# A nanobody against a cyanobacterial response regulator

The target is a response regulator from Cyanophyceae, possibly a single domain of it.

Target sequence: MSASPRLQILLIEDNLAEARLLQEILKGSPKENFAFNHVQRLGDALTVLEKGEKFDIILLDLTLPDSQGLNSLPKLQSHPQNLPIIVLTHYQDEELALEAVRQGAQDYLVKRDVSLDILLRSLHYAIQRHCLARELARKIRP

Starting nanobody, numbered sequentially along the chain: EVQLVESGGGLVQAGGSLRLSCVASGITISGRQMAWYRQPPGNERDWVATIYNNVKVYADSVKGRFTVSRDNAKNTLYLQMNSLEPEDTATYYCWDYREDIWGQGTLVTVSS

Predicted complex (target, then binder):
């Protein structure tokens, strides 16, 4: 009997209400199960990754008590798991979120516009695009 | 111009029930992200419940006992509080995410 893997999400978000809302929206998916590890600080996220817990994707709020601006992004990107990252943003932070995408995040989501459809599309496309980019990088490295 | 007015607070015995109302003016509450918070005496404001479209989420301390809902026709947000405990004693506030505004609060006192 083969197990259907759950999508493993590392959610980095210091606001409990926002984190719970996002998790509850995703529970509405008729076809997929999601497992979350929710941490409120960048340091906790790095600890979880260092312990070897495996994930499919990171959802990253740039507003964290132990990180400024885009500083969290390169620290998460340099981890050996090499996970795709979607940035969560408020409307007034869209310029910063666009810069995060230029620096290698797979997408950004504006929290006020979050719906199940938007989340599912962004998650699937981010994972798929990341897998393709990783395959291309392996092929062009001598 | 945007106002949120809470009501329905009062004194209730432990184990009892109470329904809070938050009437909105200047905005239409349908589909909006809105929340209930509470401030126990001498403490900081704590998150209680959030509603956004048809999705509802709760703090651990109230899950299973409290229900957030809204009546779009009356432009009113509700908090149904069941199985009340003394630690639920607080001033309860309604909050709108988009306008970042609060109501004046309504006091709930739960006696032993």
């Amino acid at each position: 009997m083969s197990a259907s893997p759950r999508l493993q999400i590392l959610l980095i978000e210091d606001n409990l209400a926002e984190a719970r809302l996002l998790q509850e929206i995703l529970k509405g998916s008729p076809k997929e199960n999601f497992a979350f590890n929710h941490v409120q600080r960048l340091g906790d996220a790095l600890t979880v990754l260092e312990k070897g817990e495996k994930f499919d994707i990171i959802l990253l709020d740039l507003t964290l008590p132990d990180s400024q601006g885009l500083n969290s992004l390169p620290k998460l990107q340099s981890h050996p798991q090499n996970l795709p990252i979607i940035v969560l943003t408020h409307y007034q932070d869209e310029e910063l979120a666009l810069e995060a995408v230029r620096q290698g995040a797979q997408d950004y989501l504006v929290k006020r516009d979050v719906s199940l459809d938007i989340l599912l599309r962004s998650l699937h496309y981010a994972i798929q695009r990341h897998c393709l980019a990783r395959e291309l990088a392996r092929k062009i490295r001598p | 111009e945007v106002q949120l007015v809470e009501s329905g607070g009062g004194l209730v015995q432990a184990g009892g029930s109470l329904r809070l109302s938050c009437v909105a003016s200047g905005i239409t509450i349908s589909g909006r992200q809105m929340a209930w918070y509470r401030q126990p005496p001498g403490n900081e404001r704590d998150w209680v419940a959030t509603i956004y479209n048809n999705v509802k989420v709760y703090a651990d301390s109230v899950k299973g006992r409290f229900t957030v809902s809204r009546d779009n026709a009356k432009n009113t947000l509700y908090l149904q509080m069941n199985s009340l405990e003394p630690e639920d004693t607080a001033t309860y506030y309604c909050w709108d995410y988009r306008e970042d505004i609060w109501g004046q609060g309504t006091l709930v006192t739960v006696s032993s």

Nothing here was measured at the bench: the structures and the effects of the edits are all computed predictions.

## The CDR3 loop

The nanobody's Arg98, in CDR3, makes no lasting contact with the target, so what should we expect from Arg98Tyr? The edit is expected to help, and this candidate becomes the current lead. The new ring rests against the target's Arg112. A likely reason is that an aromatic face suits an arginine neighbour, whereas the old positive charge would tend to repel it.

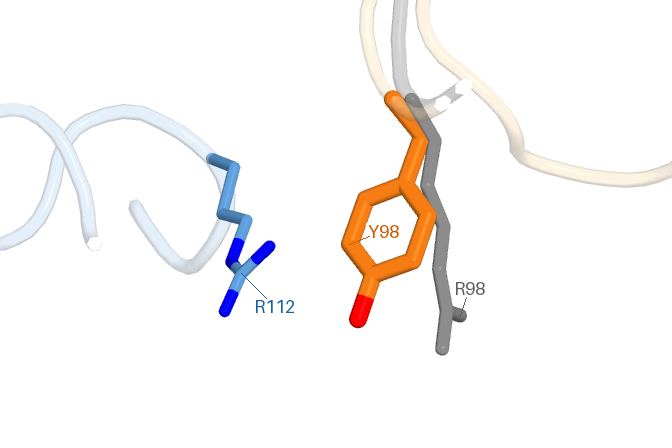
The Arg98Tyr edit beside target Arg112, with the old side chain in gray, the new one in orange and the target in blue. In every panel, a dashed line is a polar contact in that particular model; the text counts only contacts that most of the models share.

## The CDR2 strand

The binder's Val57 nestles against Arg20, Leu21 and Glu24 on a target helix. How does Val57Leu, which adds a single carbon, compare with the current lead? It brings a large predicted loss, and the candidate cannot be placed reliably on the target. Leucine is just as hydrophobic but reaches farther and branches differently, which suggests that shape matters in this space.

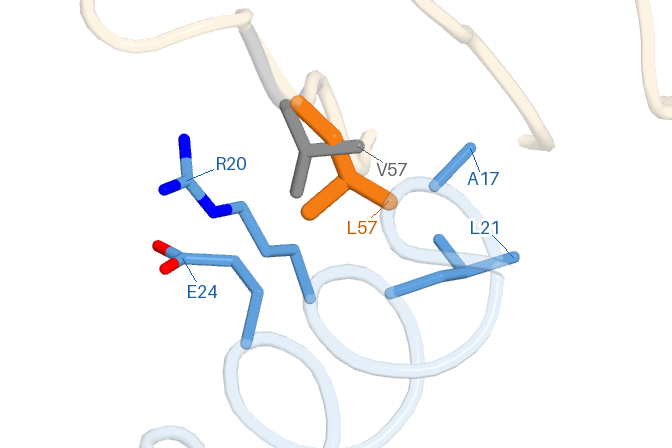
Val57Leu overlaid on the earlier design's pose, with target Ala17, Arg20, Leu21 and Glu24.

Next door, the binder's Tyr58 hydrogen-bonds to target Arg20 through its backbone. What happens with Tyr58Pro? Predicted affinity decreases sharply, and no dependable binding arrangement emerges. Proline restricts the backbone and lacks the amide hydrogen used in strand pairing, so it probably distorts the stretch that faces Arg20.

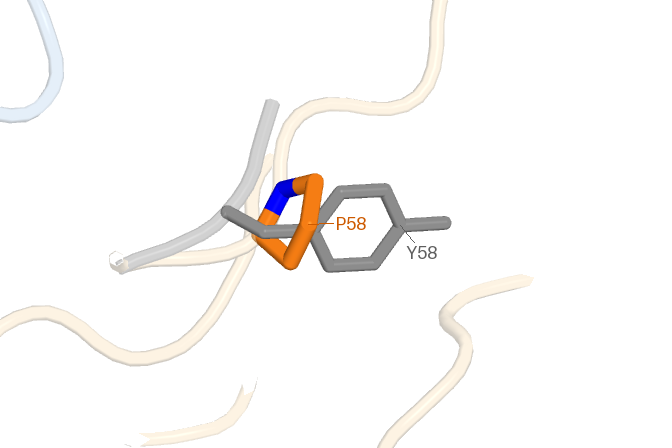
The Tyr58Pro edit, with no target residue near enough to be drawn.

What about Val57Trp, which offers a broad ring where the binder's valine meets target Arg20, Leu21 and Glu24? This candidate is predicted to bind far more weakly, and its position on the target is uncertain. Taken with leucine, the result suggests that the helix lies too close to admit a larger side chain. Val57 stays.

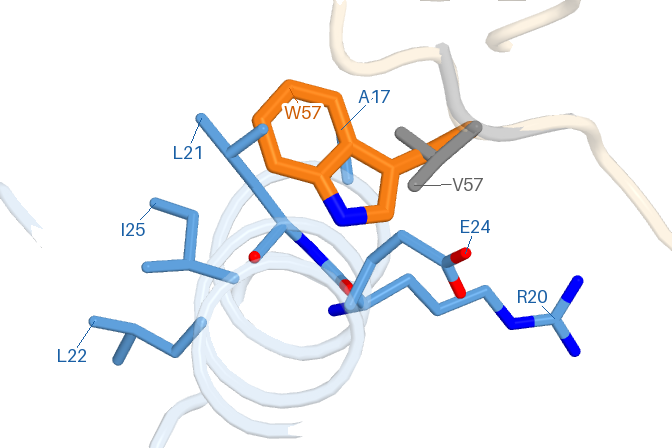
Val57Trp overlaid on the earlier design's pose, with target residues including Arg20, Leu21, Glu24 and Ile25.

The binder's Thr50, also in CDR2, only grazes target Ala17. Does removing a methyl group with Thr50Ser matter? The edit is expected to hurt, so the threonine is kept. Serine brushes both Ala17 and Leu21, and these faint contacts do not explain the loss. Threonine's greater preference for a β-strand may play a part.

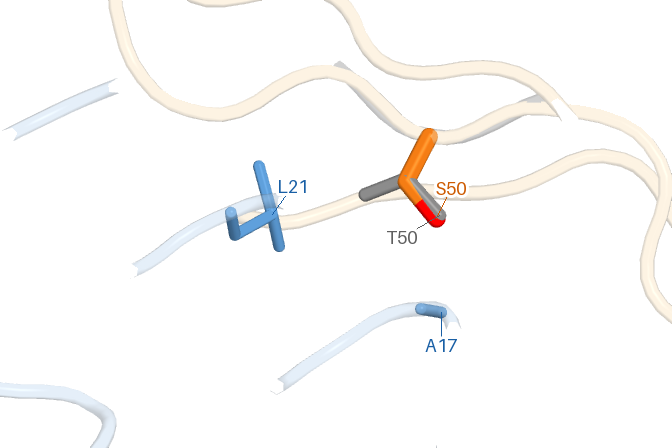
The Thr50Ser edit near target Ala17 and Leu21.

## The binder's loops around target Arg112

In the current lead, Tyr97 of CDR3 hydrogen-bonds to target His90 and leans on Arg112. What does Tyr97Ser do? Predicted affinity is essentially unchanged, and the lead stays as it is. Serine makes no persistent contact with the target, so the tyrosine's interactions apparently add little overall. A contact seen in a model need not be one the complex depends on.

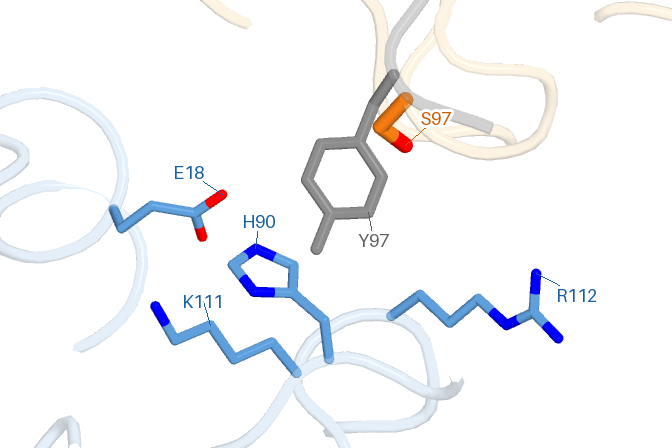
The Tyr97Ser edit, with target Glu18, His90, Lys111 and Arg112.

Tyr52, in the binder's CDR2, lies against target Leu21 and Ile25 and hydrogen-bonds to the backbone of Arg112 and Val114. How does Tyr52Lys fare? Predicted affinity increases, and this candidate, which also carries Tyr98, becomes the current lead. Lysine gives up Ile25 but keeps Leu21, and now bonds to the backbone of Lys111 as well as Arg112 and Val114. Elsewhere, the binder's Gln33 gains a hydrogen bond to target Glu18.

Backbone carbonyl oxygens left exposed at the end of a helix are good partners for an ammonium group. That probably explains why a positive side chain suits a site made partly of positive residues: it engages their main chain.

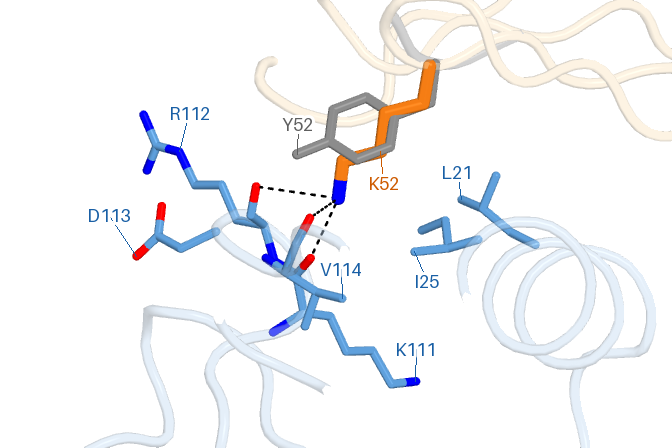
The Tyr52Lys edit, with target residues including Leu21, Lys111, Arg112 and Val114.

The binder's Tyr98 now both touches target Arg112 and hydrogen-bonds to it. What follows if Tyr98Phe removes the hydroxyl? The candidate is predicted to bind about as tightly as the current lead, which keeps its tyrosine. Phenylalanine loses the hydrogen bond but still lies against Arg112, suggesting that the ring is the useful part.

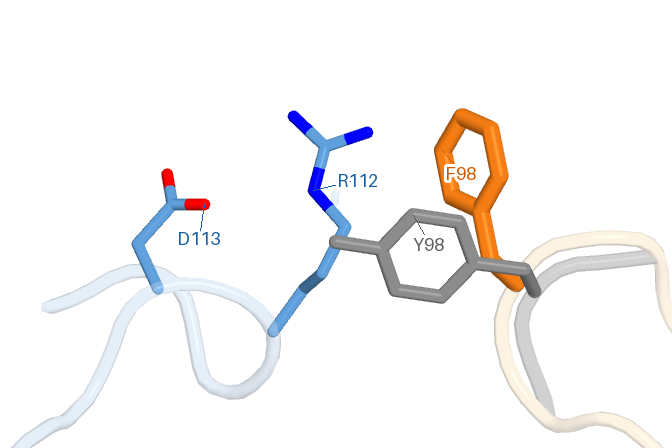
The Tyr98Phe edit beside target Arg112 and Asp113.

What if Tyr97Val puts a small hydrophobic group in place of the binder's tyrosine, which bonds to target His90 and touches both His90 and Arg112? There is no clear predicted gain or loss, and the edit is not kept. Valine has no regular partner on the target. The binder's Tyr98 shifts its hydrogen bond to the backbone of Arg112, and the binder's Arg32 comes near that same positive residue. As with serine, the ring at position 97 appears dispensable.

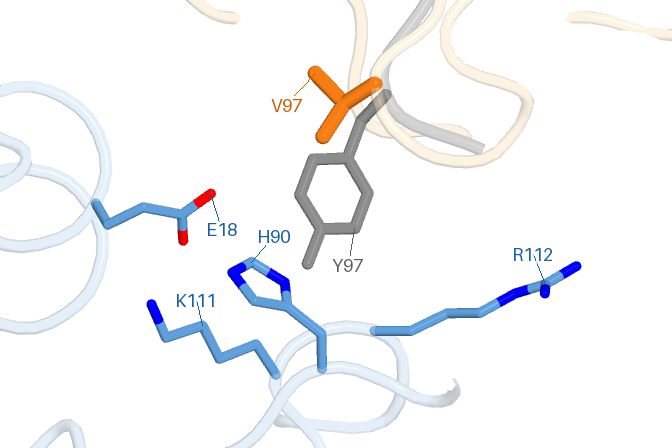
The Tyr97Val edit, with target Glu18, His90, Lys111 and Arg112.

## CDR1 and CDR2 along the target helix

Gln33, in the binder's CDR1, hydrogen-bonds to target Glu18 and sits against Leu21. What does Gln33Lys do, placing a positive charge near that glutamate? The result is a large predicted loss, with no trustworthy model of the complex. A salt bridge looks possible on paper, but lysine is longer than glutamine and may not fit, or may be costly to bury beside Leu21.

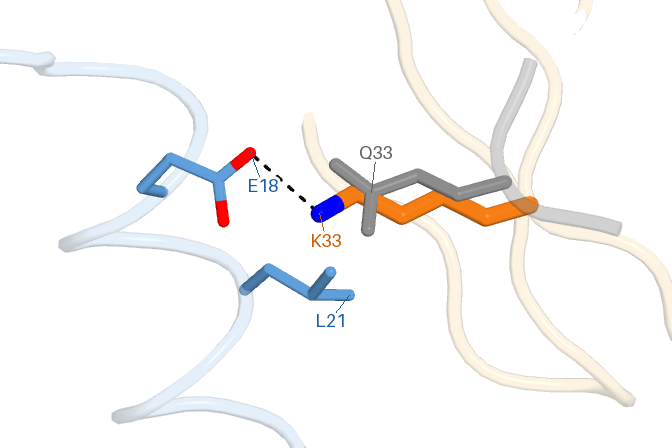
The Gln33Lys edit near target Glu18 and Leu21.

The binder's Lys52 touches target Leu21 and bonds to the backbone of Lys111, Arg112 and Val114. Where does Lys52Trp leave the design? Predicted affinity decreases steeply, and the candidate finds no convincing placement. Tyrosine was accommodated here, so a ring as such is not excluded. Tryptophan is bulkier, however, and probably cannot bring a hydrogen-bond donor to the backbone as the tips of lysine and tyrosine do.

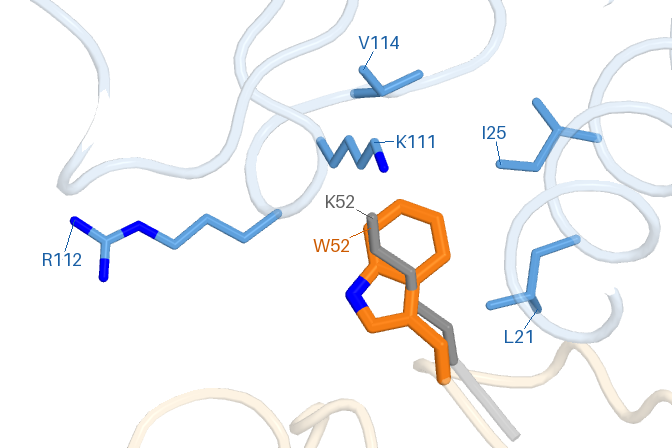
The Lys52Trp edit, with target Leu21, Ile25, Lys111, Arg112 and Val114.

Ala59, in the binder's CDR2, makes only glancing contact with target Arg20. What comes of enlarging it with Ala59Tyr? The edit is expected to make little difference, and the lead keeps alanine. The tyrosine reaches target Leu16, so there is room for it, but this added contact seems too peripheral to count for much.

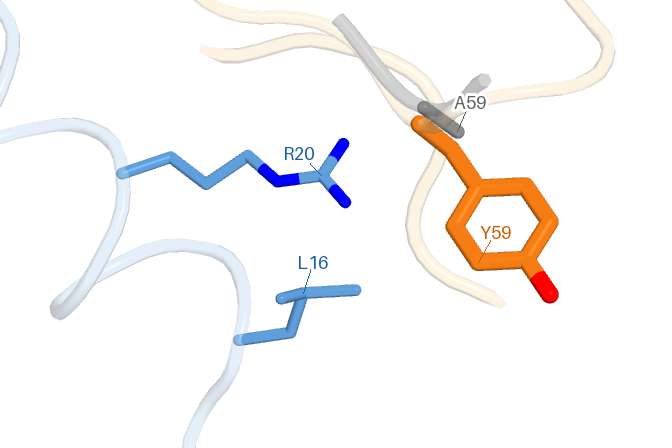
The Ala59Tyr edit near target Leu16 and Arg20.

Gln33Met swaps the binder's glutamine, which bonds to target Glu18 and touches Leu21, for a nonpolar side chain of similar size. How does that compare? It is expected to hurt badly, and the modelled complex becomes unreliable. Methionine could suit Leu21 but offers Glu18 no comparable hydrogen bond. Together with lysine, this suggests that the site calls for glutamine's combination of length, polarity and neutrality.

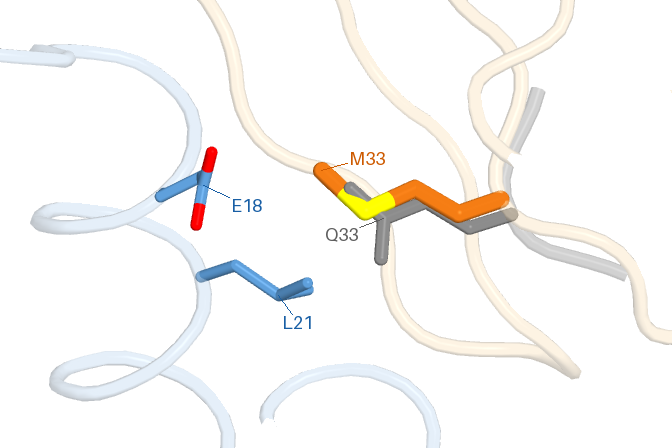
The Gln33Met edit near target Glu18 and Leu21.

## CDR3 between target His90 and Arg112

The binder's Tyr97 still bonds to target His90 and rests against it and Arg112. What does a negative charge do there, in Tyr97Glu? This candidate is predicted to bind more tightly and becomes the current lead, carrying Lys52 and Tyr98 with it. Glutamate forms a salt bridge with Arg112, while the His90 contacts and Tyr98's hydrogen bond to Arg112 disappear. Since serine and valine removed the ring with little effect, the gain most likely comes from the charge pair.

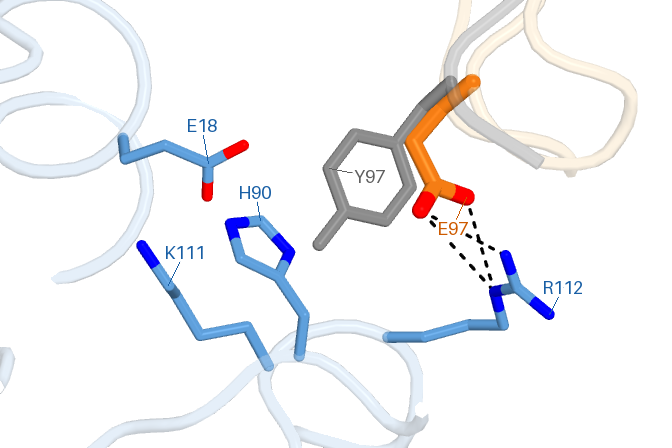
The Tyr97Glu edit, with target Glu18, His90, Lys111 and Arg112.

## CDR2 positions 55 and 58

The binder's Tyr58 meets target Arg20 through a backbone hydrogen bond. What is the effect of Tyr58Phe? Predicted affinity holds roughly steady, and the lead is unchanged. The hydrogen bond survives, as it should if the hydroxyl has no part in it.

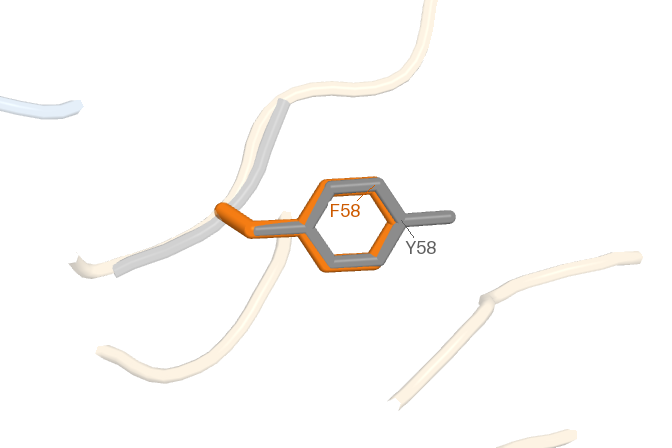
The Tyr58Phe edit, with no target residue within drawing range.

Val55, in the binder's CDR2, lies against target Glu24 and Ile25. How is the larger side chain of Val55Tyr received? The candidate is predicted to bind much as the current lead does, and is not carried forward. Tyrosine touches the same residues, while the binder's Lys52 loses its bond to the backbone of target Val114. Position 55 appears to have more room than position 57, though filling it brings no net benefit.

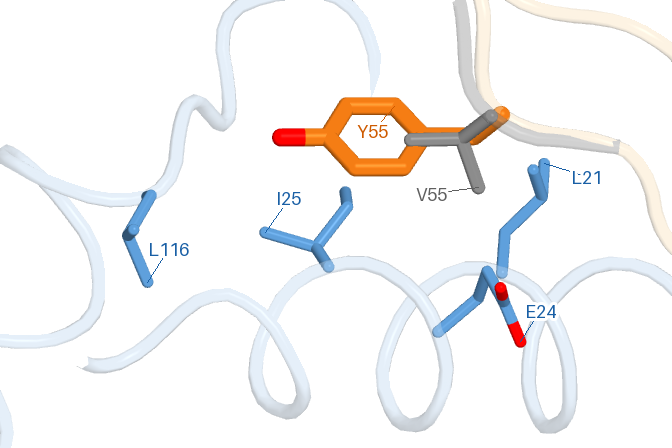
The Val55Tyr edit, with target Leu21, Glu24, Ile25 and Leu116.

And what of Tyr58Trp, a bigger ring on the binder residue whose backbone bonds to target Arg20? It is expected neither to help nor to hurt appreciably, so tyrosine remains. The bond to Arg20 persists, although the binder's Lys52 again loses its link to target Val114. The aromatic residues seem interchangeable here, which supports the idea that proline's problem lay in the backbone.

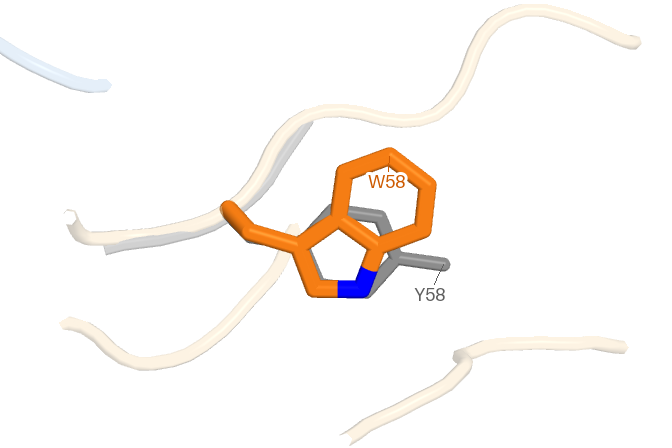
The Tyr58Trp edit, with no target residue close enough to appear.

Val55Pro puts a residue of similar size where the binder's valine touches target Glu24 and Ile25. How does the complex respond? Predicted affinity decreases greatly, and the edit is dropped. Proline keeps Glu24 but trades Ile25 for Leu21. That modest shift hardly explains so large a loss, and since tyrosine was tolerated, a likelier cause is that proline strains the CDR2 backbone.

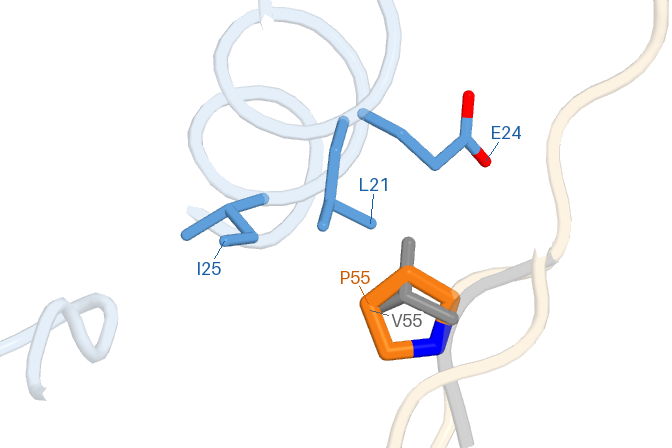
The Val55Pro edit, with target Leu21, Glu24 and Ile25.

## What this target wants from a binder

The best candidate overall combines Arg98Tyr, Tyr52Lys and Tyr97Glu. It is predicted to bind far more tightly than the starting nanobody, and its interface is modelled with confidence.

Final nanobody: EVQLVESGGGLVQAGGSLRLSCVASGITISGRQMAWYRQPPGNERDWVATIKNNVKVYADSVKGRFTVSRDNAKNTLYLQMNSLEPEDTATYYCWDEYEDIWGQGTLVTVSS

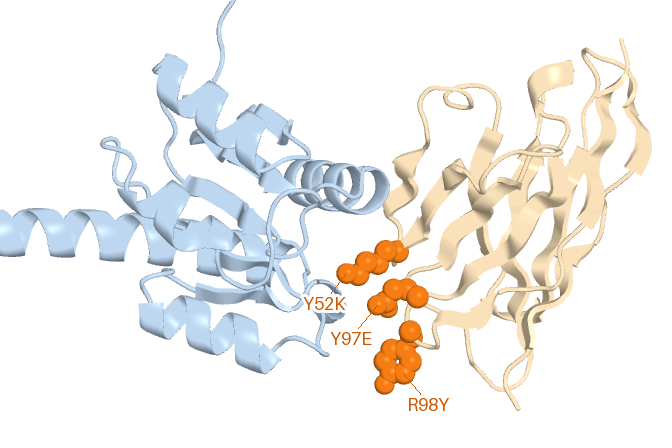
The whole final complex, with the target in pale blue, the binder in pale orange and the side chains that differ from the start as orange spheres.

Around the target's Arg112, the predictions favor a lysine at binder position 52 to bond with the backbone of Lys111, Arg112 and Val114, a glutamate at 97 to pair with the arginine's charge, and an aromatic ring at 98 to lie against it. Tyrosine and phenylalanine serve about equally at 98.

Along the target helix from Leu16 to Ile25, they favor a close fit: compact valine at binder position 57, glutamine at 33 facing Glu18, and threonine over serine at 50. Position 58 contributes through its backbone and accepts each aromatic residue tried, while 55 and 59 take tyrosine without benefit. In the binder's framework, Trp47 covers target Leu16, Ala17 and Arg20, and Asp60 forms a salt bridge with Arg20, though neither was edited to test its importance.

The predictions weigh most heavily against larger side chains at binder position 57, tryptophan at 52, lysine or methionine at 33, and proline at 55 or 58.